Client: What surface of the target does this binder cover?

Consultant: It covers a histidine-rich helical patch and neighboring loops, bearing aromatic and arginine side chains, on a DinB family protein from Mucilaginibacter. All structures and outcomes here are computed, so experiments might show something different.

Client: The target sequence is: MENLLQLQYQNIQGARDALFSYCSNMASAHLFKPVAEFNNNTIVSLMVHSANTYLHWLVFFDTQHPVEYFNDEDIKSIEQIRAIYQKIDEQVAMFLDKYKADYTQPITQYPRSRKALLNTTPLQLFTHVITHEFHHKGQILTMSRLMGYIPADTDVIRT

The starting 81-residue minibinder, our initial reference, is: MVRFSLQFYLHELQDDPSESAQEARKIIKEALKEYDKNGPKKAVLFFLKNITKLIAKYGSDFLKEAAEILKDLLEELEKEQ

What does mutating binder proline 17 to asparagine do?

Consultant: Predicted affinity is about the same. This loop proline only grazes target Asn39, whereas asparagine rests against it and forms a hydrogen bond. That brings no clear benefit, so the reference stays.

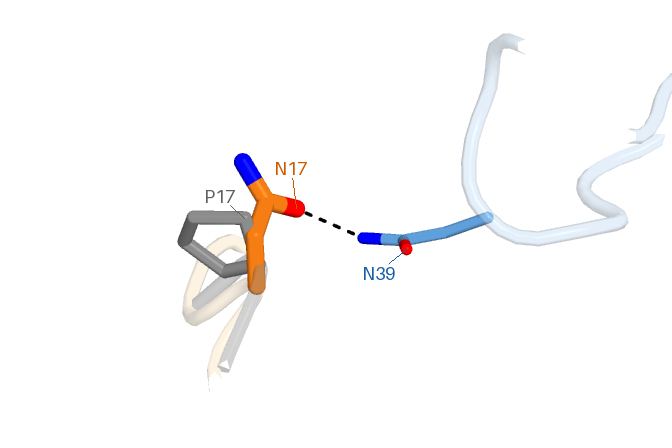
Proline 17 to asparagine beside target Asn39, with the old side chain gray, the new one orange and the target blue. Each close-up shows one of several predicted models, with close polar atoms joined by dashes; the text goes by what most predictions agree on, which may be fewer bonds.

Client: And histidine 11 to glutamine, in the binder's first helix?

Consultant: The mutation is computed to be neutral and is not kept. Histidine lies against target Asn52, Thr53, His56 and Tyr69. Glutamine keeps most of that packing and hydrogen-bonds to target His49 and Thr53, perhaps an even trade for the ring.

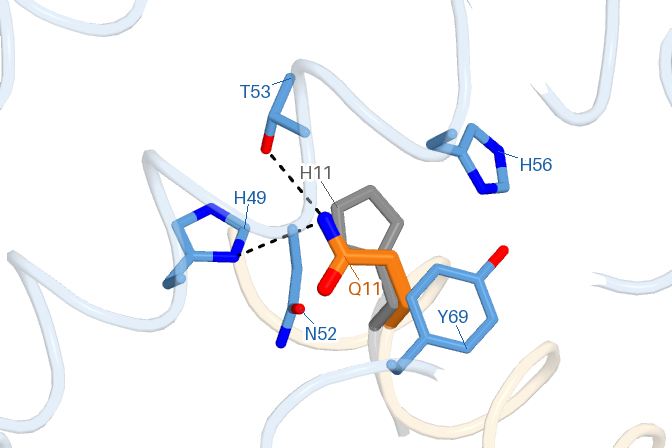
Histidine 11 to glutamine among target His49, Asn52, Thr53, His56 and Tyr69.

Client: What about histidine 11 to phenylalanine?

Consultant: This is predicted to boost binding, and the candidate becomes the reference. Phenylalanine retains histidine's contacts and also reaches target His49. A larger, nonpolar ring probably fills this pocket better.

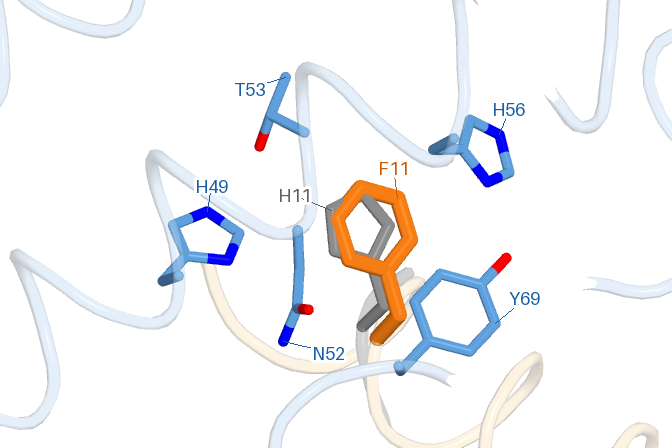
Histidine 11 to phenylalanine among target His49, Asn52, Thr53, His56 and Tyr69.

Client: Phenylalanine 4 to valine with glutamine 7 to tyrosine, in the same helix?

Consultant: Predicted affinity is much lower, so neither is kept. Valine still touches target Phe60, Pro66 and Tyr69 but loses Val67, while tyrosine gives up glutamine's hydrogen bond to the target Tyr69 backbone. Binder Glu12 and Asp15 also lose hydrogen bonds to target His56 and His49, respectively. Either mutation could be responsible.

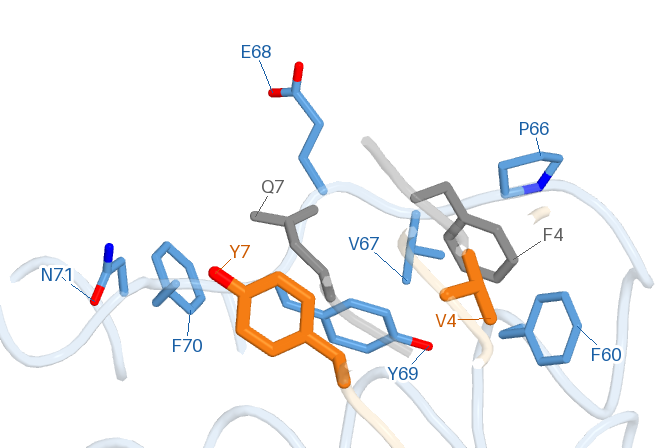
Phenylalanine 4 to valine and glutamine 7 to tyrosine near target Phe60, Pro66, Val67 and Tyr69.

Client: How does proline 17 to glutamate fare?

Consultant: It is more likely to bind, by the model, and becomes the reference. Glutamate settles against target Asn39, although binder Gln14 loses its hydrogen bond to target Asn41. Asparagine also reaches Asn39 without benefit, so the contacts do not explain the gain.

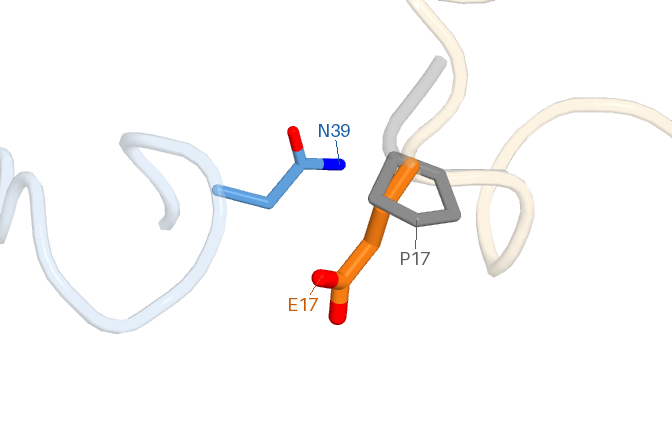
Proline 17 to glutamate beside target Asn39.

Client: Glutamine 14 to lysine in the first helix, with lysine 29 to arginine in the second?

Consultant: Predicted binding hardly changes, and both are dropped. Lys14 stays against target His49, adding hydrogen bonds to Asn41 and Ser45 and a salt bridge to target Asp72. Arg29 pairs with target Asp72 and Glu73. The cost of taking these charges out of water may cancel their attraction.

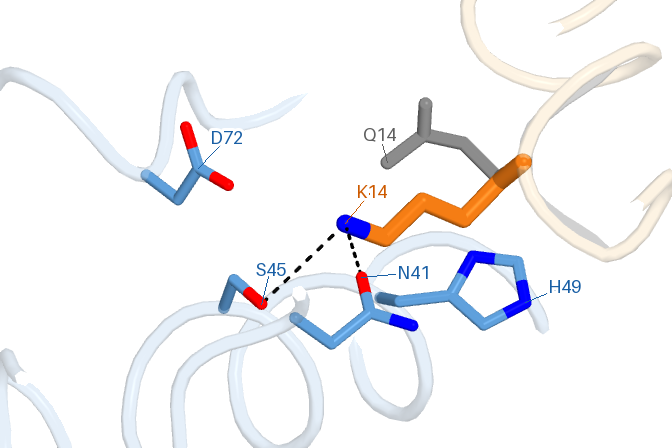
Glutamine 14 to lysine near target Asn41, Ser45, His49 and Asp72.

Client: Lysine 33 to arginine, also in the second helix?

Consultant: The candidate is about as likely to bind, by the model, so the reference holds. Arginine turns a glancing contact with target Glu73 into a salt bridge, possibly too exposed to matter.

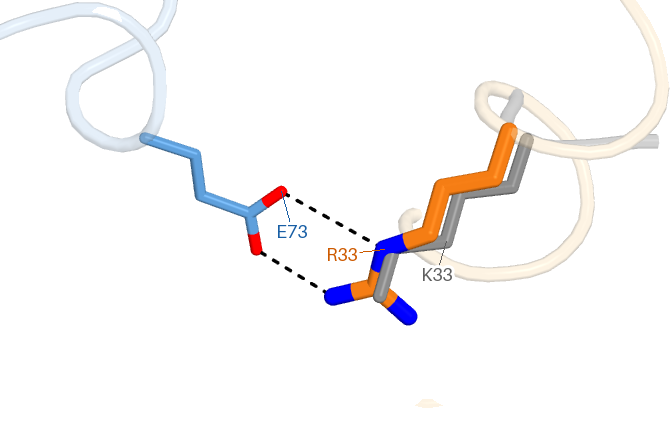
Lysine 33 to arginine beside target Glu73.

Client: What about the binder's aspartate 72 to methionine, in its fourth helix?

Consultant: Predicted affinity is essentially unchanged, and aspartate stays. Methionine loses the salt bridge to target Arg114 and finds no lasting partner, while binder Glu65 comes to rest against that arginine. This bridge appears dispensable.

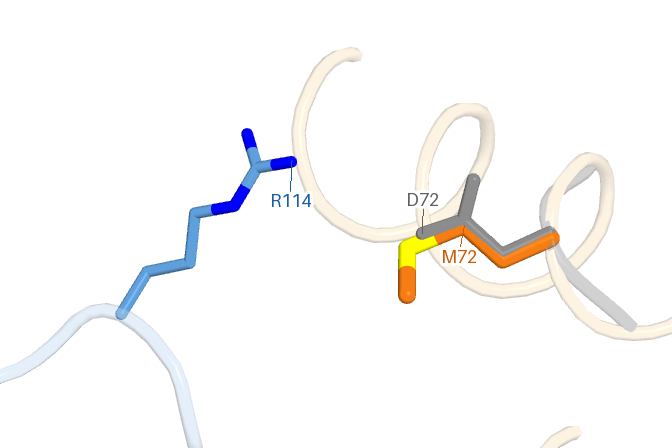
Aspartate 72 to methionine near target Arg114.

Client: And phenylalanine 62 to tryptophan, in that helix too?

Consultant: It is predicted to diminish binding and is discarded. Phenylalanine leans on target Arg112, but tryptophan makes no stable target contact, and binder Glu12 loses its hydrogen bond to target His56. The bulkier ring may not fit beside the arginine.

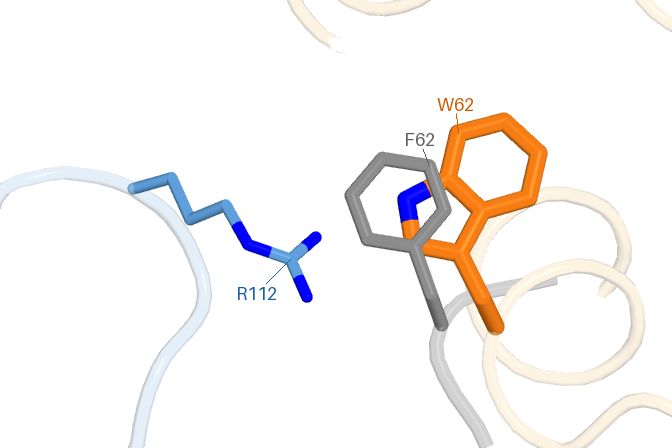
Phenylalanine 62 to tryptophan near target Arg112.

Client: Phenylalanine 8 to tryptophan, in the first helix?

Consultant: That is computed to be strongly unfavorable, and the reference stands. Both rings touch target His56, Phe60 and Arg112. With tryptophan, however, binder Glu12 loses its bonds to His56 and Arg112, and binder Glu65 no longer lies against Arg112. The extra bulk seems to disturb its neighbors, despite new hydrogen bonds elsewhere.

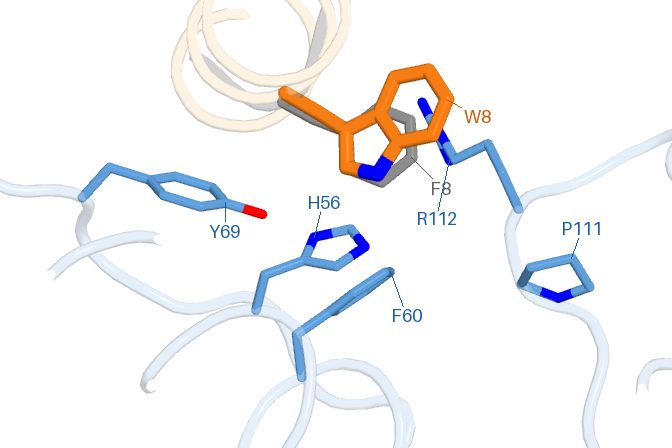
Phenylalanine 8 to tryptophan among target His56, Phe60, Tyr69, Pro111 and Arg112.

Client: How about binder glutamate 68 to aspartate?

Consultant: The computed effect is neutral, so glutamate remains. The shorter acid still forms a salt bridge from the fourth helix to target Arg114, suggesting that either length serves.

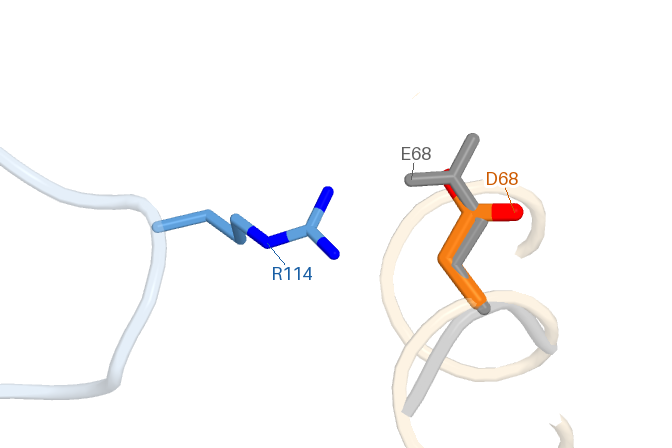
Glutamate 68 to aspartate beside target Arg114.

Client: Glutamine 22 to tyrosine, in the second helix?

Consultant: Predicted affinity stays level, and the mutation is left out. Glutamine hydrogen-bonds to target Asn39, whereas tyrosine merely brushes target Asn40, so that bond probably contributes little.

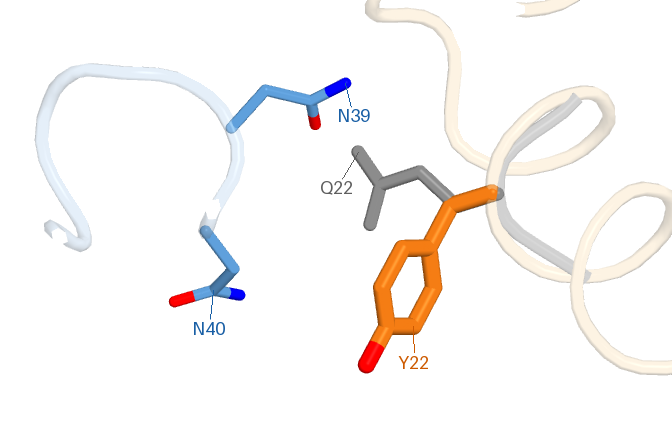
Glutamine 22 to tyrosine near target Asn39 and Asn40.

Client: What of phenylalanine 11 to asparagine together with arginine 25 to leucine?

Consultant: This candidate is far less likely to bind, by the model, and is set aside. Asparagine only skims target His49, Asn52 and Tyr69, and leucine, in the second helix, loses a faint contact with target Asn39. Binder Glu12 also loses its bridge to target Arg112, and binder Glu17 its packing against Asn39. The vacated pocket is the likelier cause, though neither mutation is isolated.

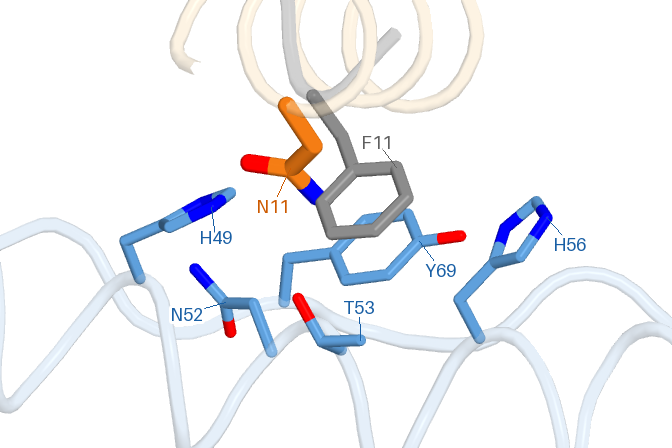
Phenylalanine 11 to asparagine among target His49, Asn52, Thr53, His56 and Tyr69.

Client: And phenylalanine 4 to aspartate?

Consultant: It is predicted to diminish binding sharply, so phenylalanine stays. The ring spans target Phe60, Pro66, Val67 and Tyr69, while aspartate reaches only Pro66. A small, charged group is presumably a poor match for this greasy patch.

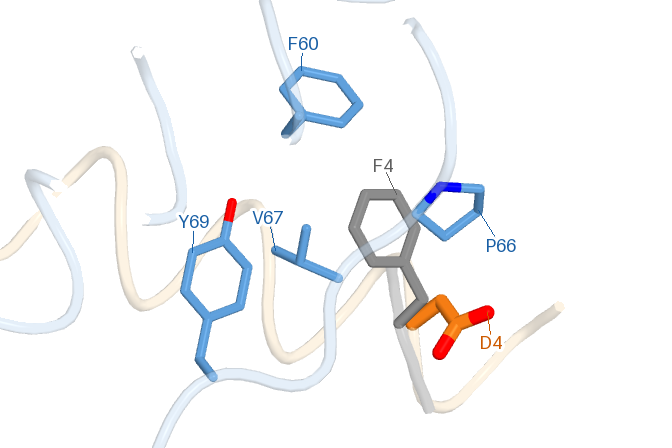
Phenylalanine 4 to aspartate near target Phe60, Pro66, Val67 and Tyr69.

Client: Phenylalanine 8 to leucine, with aspartate 15 to glutamate in the loop after the first helix?

Consultant: Predicted affinity is higher, and both enter the reference. Leucine trades target His56 and Phe60 for Tyr69 while staying against Arg112. Glutamate preserves aspartate's hydrogen bonds to target His49, His132 and His136, and its longer chain now lies along His136 as well as His49. Binder Gln14 regains its bond to target Asn41. Better reach or less crowding could explain the gain, but the credit cannot be divided.

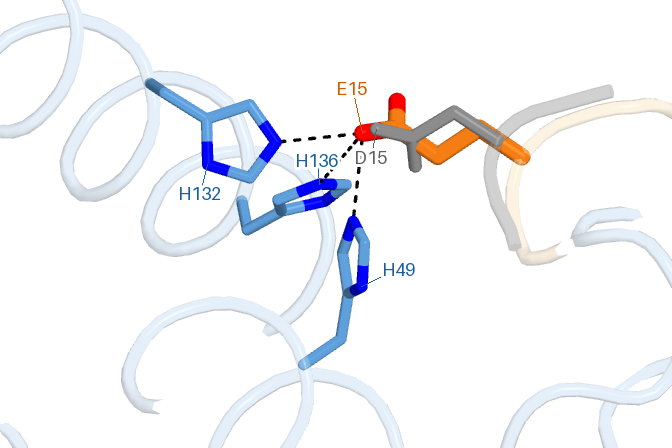
Aspartate 15 to glutamate among target His49, His132 and His136.

Client: What does lysine 29 to arginine do alone?

Consultant: It leaves predicted binding about where it is, and lysine is retained. A marginal contact with target Glu73 gives way to salt bridges with target Asp72 and Glu73, again without evident reward.

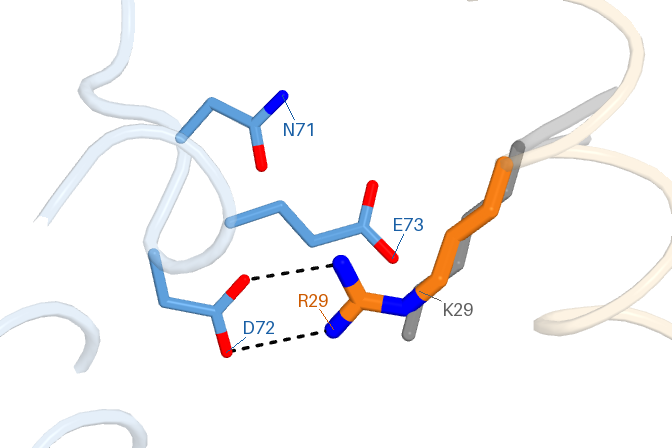
Lysine 29 to arginine near target Asn71, Asp72 and Glu73.

Client: And phenylalanine 11 to valine?

Consultant: The mutation is computed to be highly unfavorable and is not adopted. Valine touches target Asn52 and Tyr69 but loses His49, Thr53 and His56. Being nonpolar is apparently not enough here without the length to span the pocket.

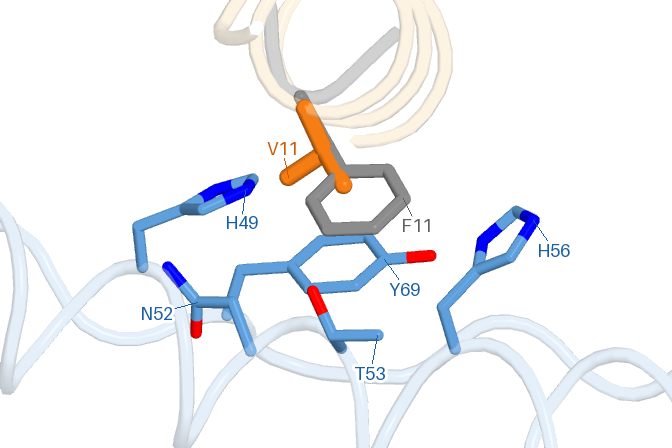
Phenylalanine 11 to valine among target His49, Asn52, Thr53, His56 and Tyr69.

Client: Which design is best overall?

Consultant: It is the reference carrying phenylalanine 8 to leucine, histidine 11 to phenylalanine, aspartate 15 to glutamate and proline 17 to glutamate. Its predicted affinity is much higher than the starting design's, and its interface is modelled with confidence.

Its sequence is: MVRFSLQLYLFELQEDESESAQEARKIIKEALKEYDKNGPKKAVLFFLKNITKLIAKYGSDFLKEAAEILKDLLEELEKEQ

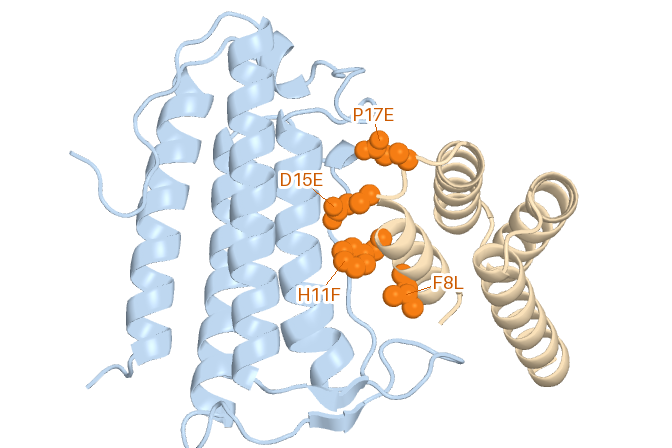
The whole final complex, with the target pale blue, the binder pale orange and side chains that differ from the start as orange spheres.

Client: So what does this target want from a binder?

Consultant: The predictions favor an interface built on the binder's first helix. Phe4 covers the hydrophobic patch around target Phe60 and Val67, and Phe11 fills the pocket lined by target His49, His56 and Tyr69. Histidine or glutamine serves less well at position 11, and candidates with short side chains at either position fare far worse.

Around those anchors, they favor binder Gln7 bonding to the target Tyr69 backbone, Glu12 linking target His56 and Arg112, and glutamate at 17. They also favor leucine at 8 combined with glutamate at 15, whose acid faces the target's histidine cluster. Phenylalanine suits position 62, and tryptophan is best avoided there and at 8, both beside target Arg112. Extra salt bridges to target Asp72 and Glu73 bring no predicted gain, so well-fitted anchors come first.